The target was a stress-response A/B barrel domain-containing protein from Agaricomycetes. Its binding site consisted mainly of a helix and the loop and strand that follow it, with a second helix at the edge.

Target sequence: MSTTSADPAISRFLGFKFKEGTTDEQKANAVKGLFKLYEDLARYVNQGPVGGKSLAQGPSRRFDYMFTVEFKNAAARDAFSASPEHEGGKTRLAPIVEDVLAYDYVKEEYGF

Starting 94-residue minibinder: QTLKEVADEKLEAYKKYFADDEDFEEFKSDYANFLNNIDLDSLSEEKQNKLLTFLGYAAKLIAIQDGGDSSIKLSDEDKEIYKEAFKEFFGIDF

This is the structural model for those sequences.
């Protein structure tokens, strides 16, 4: 049985797939921009980004980089998402990213 | 004048609002490459106008984040077109 507070922190799993032909420098700049975004908006964030380059190989590989983050609560997550900084981050990434995955969830504690 | 040339001129016109030339050149280079990979000739006039509105909004948004000219205004009307175009041209929902 899981336990959640009345205003729980929100976890997010992020995955990025860069377009074919994206250079290592472009990818590094994108990751640097991601970290700067979360630093600038740290008031909404408990943890992250934590992650890195995927170790997956072969045709089953979907994402090149994966990160986890945690927002203080749903209101903080929403304020983060509505911010000009977040909009700017999306705009910088759009021309070089092929796909993005973002799944939000509340961490649950299982007794097993 | 081709749509690509118009779009490139529009992006260049916003250089003056950026505080950091390297940030501007990165933004312009990434978007110029994106535009090279779109079949621009296949776009309806309506989609062409959306694309140009999107590029203008994108440049302003990035310039503000770069610490650029404080006189830049972001129109609510253009923001809605930007959001529609973002989904239409990139197919990504961040």
């Amino acid at each position: 049985m899981s336990t959640t507070s009345a205003d729980p922190a929100i976890s997010r799993f992020l995955g990025f797939k860069f377009k074919e032909g994206t250079t290592d420098e472009q990818k590094a700049n994108a990751v640097k921009g991601l970290f700067k975004l979360y630093e600038d908006l740290a008031r909404y964030v408990n943890q992250g980004p934590v992650g890195g380059k995927s170790l997956a190989q072969g045709p089953s590989r979907r994402f090149d980089y994966m990160f986890t983050v945690e927002f203080k609560n749903a209101a903080a997550r929403d304020a983060f998402s509505a911010s000009p900084e977040h909009e700017g981050g999306k705009t910088r990434l759009a021309p070089i990213v092929e796909d993005v995955l973002a799944y939000d969830y509340v961490k649950e504690e299982y007794g097993f | 004048q081709t749509l690509k040339e118009v779009a490139d001129e529009k992006l260049e016109a916003y250089k003056k609002y950026f505080a950091d030339d390297e940030d501007f050149e990165e933004f312009k280079s990434d978007y110029a490459n994106f535009l090279n990979n779109i079949d621009l000739d296949s776009l309806s006039e309506e989609k062409q106008n959306k694309l140009l509105t999107f590029l203008g909004y994108a440049a302003k948004l990035i310039a503000i984040q770069d610490g650029g000219d404080s006189s830049i205004k972001l129109s609510d009307e253009d923001k809605e077109i930007y959001k529609e175009a973002f989904k239409e041209f990139f197919g990504i929902d961040f």

All structures and binding outcomes were computed, and none was tested experimentally.

In the starting model, binder helix 2 covered target P95 with D30, Y31 and F34. Helix 3 placed L61, I62 and Q65 along the target helix between P84 and R92. Helix 4 brought Y82, F86 and F90 against target K90, T91 and A94, while the binder's terminal I92 and F94 reached target V100. Each design changed the current lead, initially this starting binder, and was compared with it.

The first design combined D23->Q and D30->I, and predicted binding was weaker. Binder D30 had hydrogen-bonded to target Q26 and rested against P95 and I96, whereas isoleucine kept only the P95 contact. Position 23 lost a marginal contact with target R92. The missing hydrogen bond was a plausible cause, although the two changes were not separated.

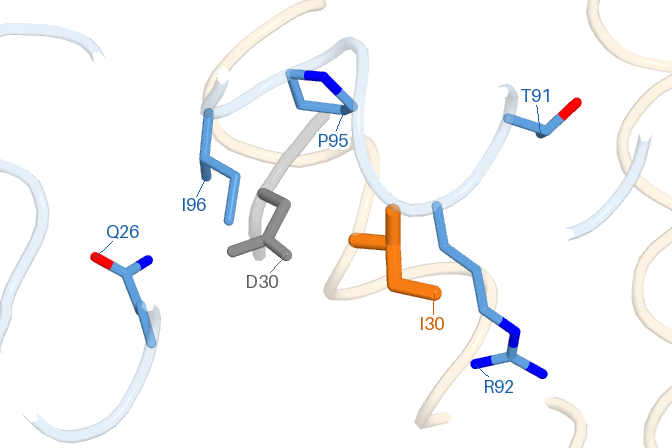
D30->I near target Q26, P95 and I96, with the old side chain gray, the new one orange and target residues blue. In every panel, a dashed line is a polar contact in that particular model; the text counts only contacts that most of the models share.

F90->Q made predicted binding far weaker. The phenylalanine in binder helix 4 had lain against target A94, and with glutamine the binder could not be placed reliably. A polar amide was probably a poor substitute for a ring covering a methyl group.

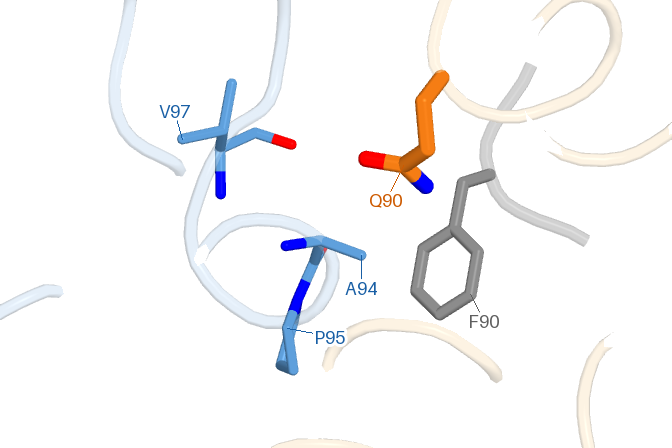
F90->Q beside target A94, P95 and V97.

Pairing I62->F with I92->M also gave far weaker predicted binding. Binder I62 had contacted target T91 and R92, and binder I92 had met target V97 and V100. No dependable complex emerged, so crowding by the new ring could not be distinguished from poorer packing by methionine.

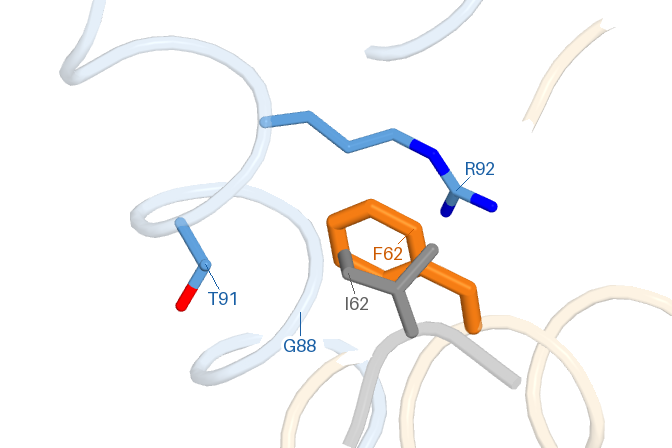
I62->F with target G88, T91 and R92.

With F90->Y, predicted binding was far weaker, and the binder's position became uncertain. Tyrosine retained the ring that had met target A94 and added only a hydroxyl, suggesting that this spot tolerated little extra polarity or length.

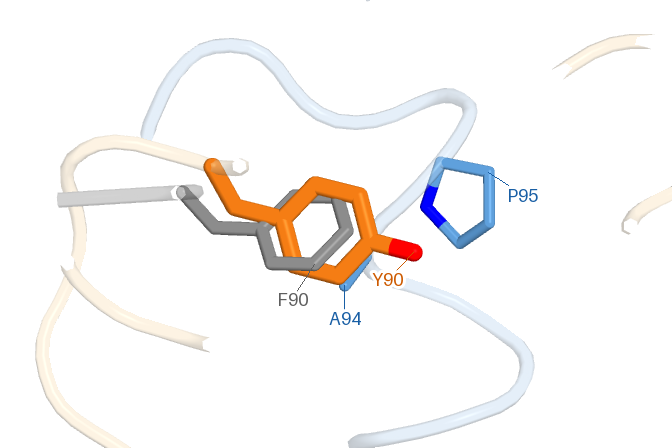
F90->Y next to target A94 and P95.

F34->W strengthened predicted binding and was carried forward in the current lead. Both the old and new side chains in binder helix 2 lay against target P95. Aromatic faces pair well with proline rings, and the broader indole may have covered this one more fully.

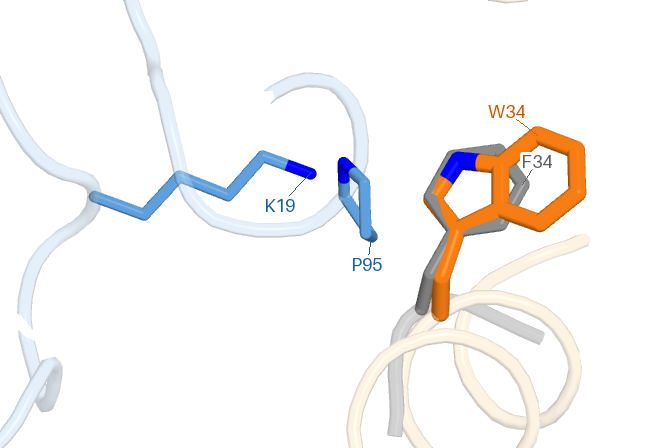
F34->W with target K19 and P95.

A design carrying D23->W and I62->Y was predicted to bind far more weakly. Binder D23 had only grazed target R92, while I62 had fitted against T91 and R92; the new contacts could not be assigned. The result echoed the earlier aromatic at position 62 and hinted at limited room, but both designs included a second change.

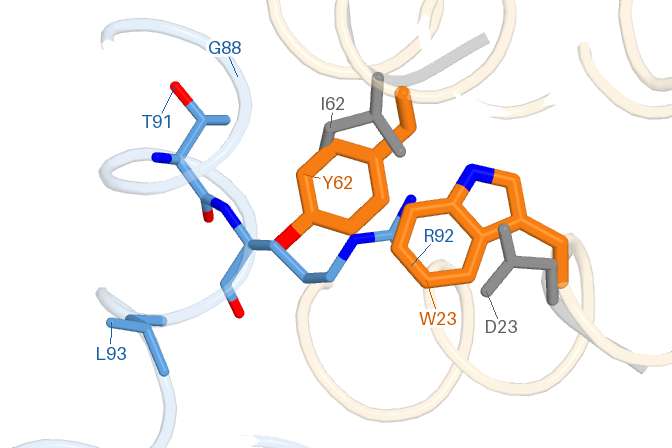
I62->Y and D23->W overlaid on the earlier design's pose, near target G88, T91, R92 and L93.

L61->V together with F86->M left predicted binding much weaker. Binder L61 had covered target E87 and G88, and F86 had covered target K90 and A94. Shortening one side chain and removing the other's ring may have loosened both helices, though there was no trustworthy model to check this against.

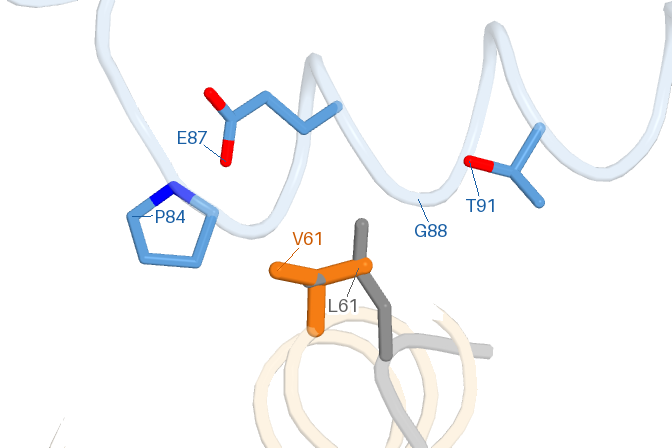
L61->V among target P84, E87, G88 and T91.

D30->E weakened predicted binding. Glutamate kept the charge and the contacts with target P95 and I96 but lost the hydrogen bond to target Q26. A new hydrogen bond from binder E26 to target N29 evidently did not compensate. The shorter aspartate seemed to position its carboxylate better.

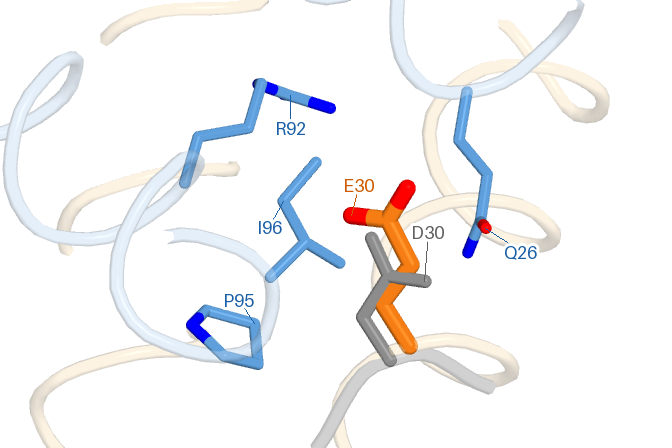
D30->E near target Q26, R92, P95 and I96.

After D23->A and F90->K, predicted binding was far weaker. Binder D23 had been peripheral to target R92, whereas F90 had sat on target A94, and the variant had no well-defined placement. Putting a charge at that nonpolar contact was the likelier cause, given the earlier single changes at position 90.

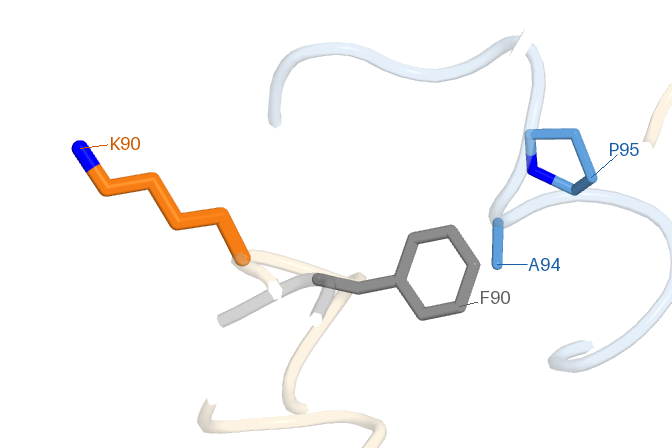
F90->K beside target A94 and P95.

Q65->N with F94->W produced stronger predicted binding, and both joined W34 in the current lead. In the preceding lead, binder Q65 had rested on target G88; the shorter asparagine instead hydrogen-bonded to the backbone of target P84. Binder W94 kept the phenylalanine's contacts with target K90, L93 and V100, using a larger ring. Target R92 also gained a hydrogen bond from the backbone of binder D23 and a salt bridge with binder E26. Either change, or both, could have supplied the benefit.

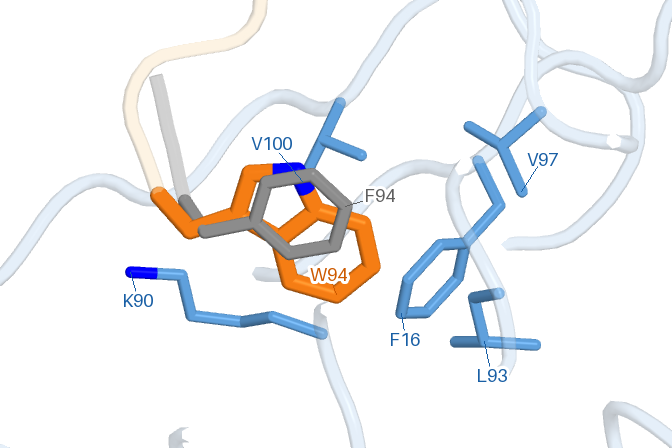
F94->W among target F16, K90, L93, V97 and V100.

F86->G gave weaker predicted binding. Removing the ring eliminated its contacts with target K90 and A94, and the binder shifted. Binder D30 left target Q26 and P95 for a salt bridge with R92, binder D23 lost its bond to that arginine, and binder N33 met target P95. The ring therefore appeared to help hold the binder in register.

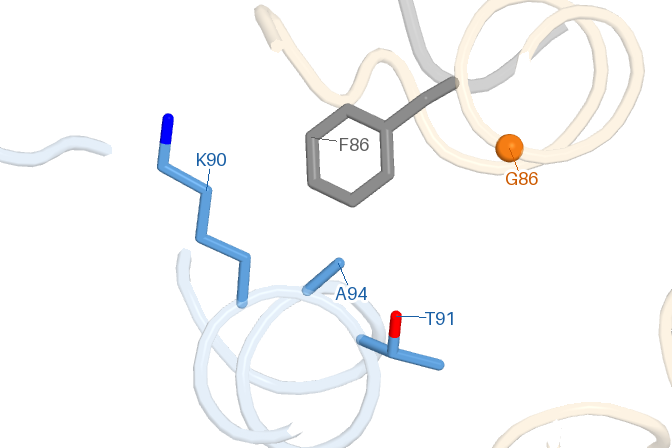
F86->G with target K90, T91 and A94.

Combining L61->N and F86->I weakened predicted binding. Binder N61 replaced leucine's packing with hydrogen bonds to target E87, T91 and the G88 backbone, while I86 kept target A94 but lost K90. Binder Y57 also engaged target E87, and binder F90 reached target P95. The added polar bonds may not have repaid the cost of shedding water and losing nonpolar coverage.

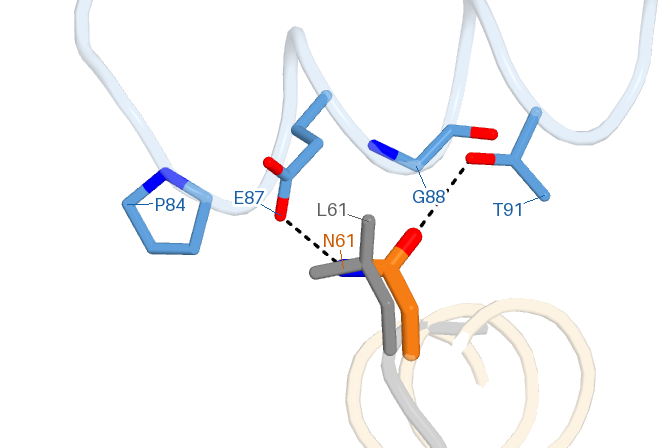
L61->N near target P84, E87, G88 and T91.

When D30->E and F90->Q were combined, predicted binding was far weaker. Binder E30 lost the bond to target Q26 and only brushed R92 and P95, although Q90 still touched target A94. Elsewhere, binder N65 traded its bond to target P84 for contact with G88, and binder L61 and Y82 lost some packing. Each change had already been unfavorable alone.

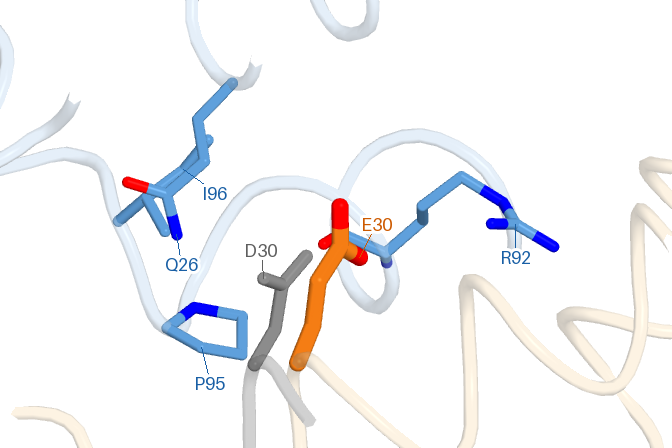
D30->E with target Q26, R92, P95 and I96.

K28->F plus D30->E made predicted binding much weaker. Binder K28 had made no consistent target contact, while D30 had bonded to target Q26. The variant could not be positioned with confidence. The drop exceeded that for D30->E alone on an earlier lead, which the contacts did not explain.

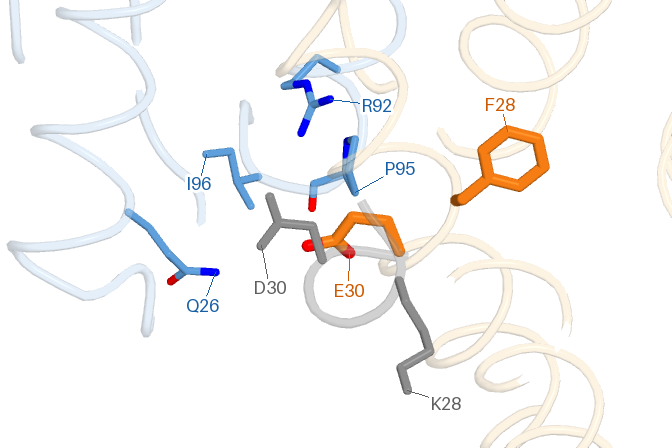
D30->E and K28->F overlaid on the earlier design's pose, near target Q26, R92, P95 and I96.

For D21->E with F90->Q, predicted binding was again far weaker. Binder position 21 had no lasting target contact before or after, and Q90 met target A94 as phenylalanine had. Together with the result for F90->Q alone, this suggested that reaching the alanine was insufficient without a nonpolar surface.

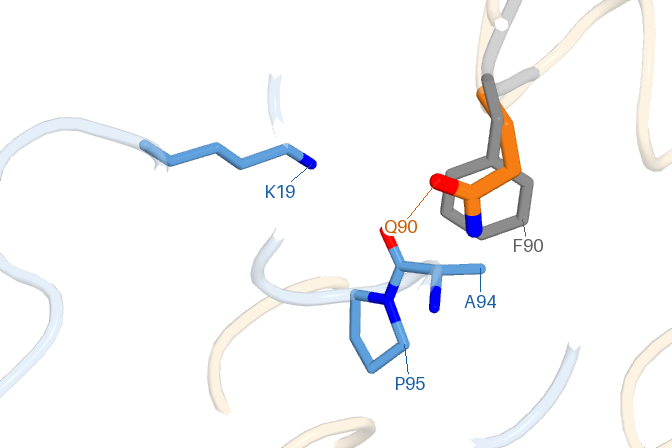
F90->Q near target K19, A94 and P95.

Y31->P and I92->Y together weakened predicted binding greatly. Binder Y31 had hydrogen-bonded to the backbone of target T91 and leaned on P95, while binder I92 had only skimmed target V97, E98 and V100. No reliable arrangement was found. Proline lacks the bonding hydroxyl and probably distorted helix 2, though the bulkier Y92 may also have contributed.

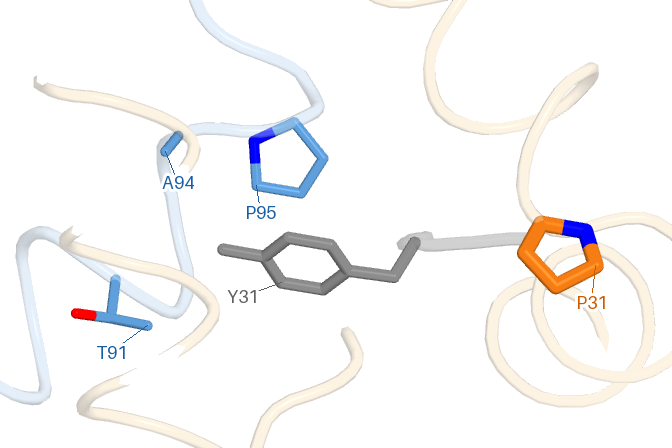
Y31->P overlaid on the earlier design's pose, beside target T91, A94 and P95.

The best design overall carried F34->W, Q65->N and F94->W. Its predicted binding was far stronger than that of the starting binder, and its interface was modelled with confidence.

Final sequence: QTLKEVADEKLEAYKKYFADDEDFEEFKSDYANWLNNIDLDSLSEEKQNKLLTFLGYAAKLIAINDGGDSSIKLSDEDKEIYKEAFKEFFGIDW

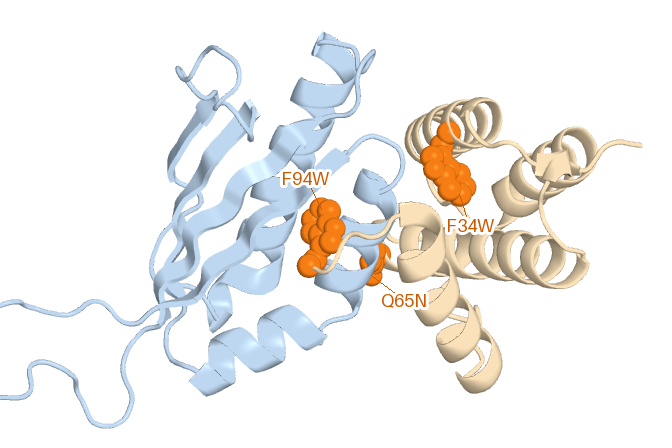
The final complex, with the target pale blue, the binder pale orange and side chains that differ from the start as orange spheres.

Overall, the predictions favored aromatic coverage of the target's nonpolar surface: binder W34 on target P95, F86 on target K90 and A94, F90 on target A94, and W94 on target K90, L93 and V100. Aliphatic binder L61 and I62 lined the target helix. Around this core, the favored polar links ran from binder D30 to target Q26, from Y31 and Y82 to target T91, and from N65 to the target P84 backbone, with N65 and W94 supported only as a pair. Binder E26 and D66 formed salt bridges with target R92.

The predictions argued most clearly against polar groups at binder position 90, even a tyrosine hydroxyl, and also against lengthening D30 or removing the F86 ring. Aromatics at binder position 62, smaller residues at 61 and proline at 31 appeared only in paired changes, all with weaker predicted binding, so the case for avoiding them was less direct.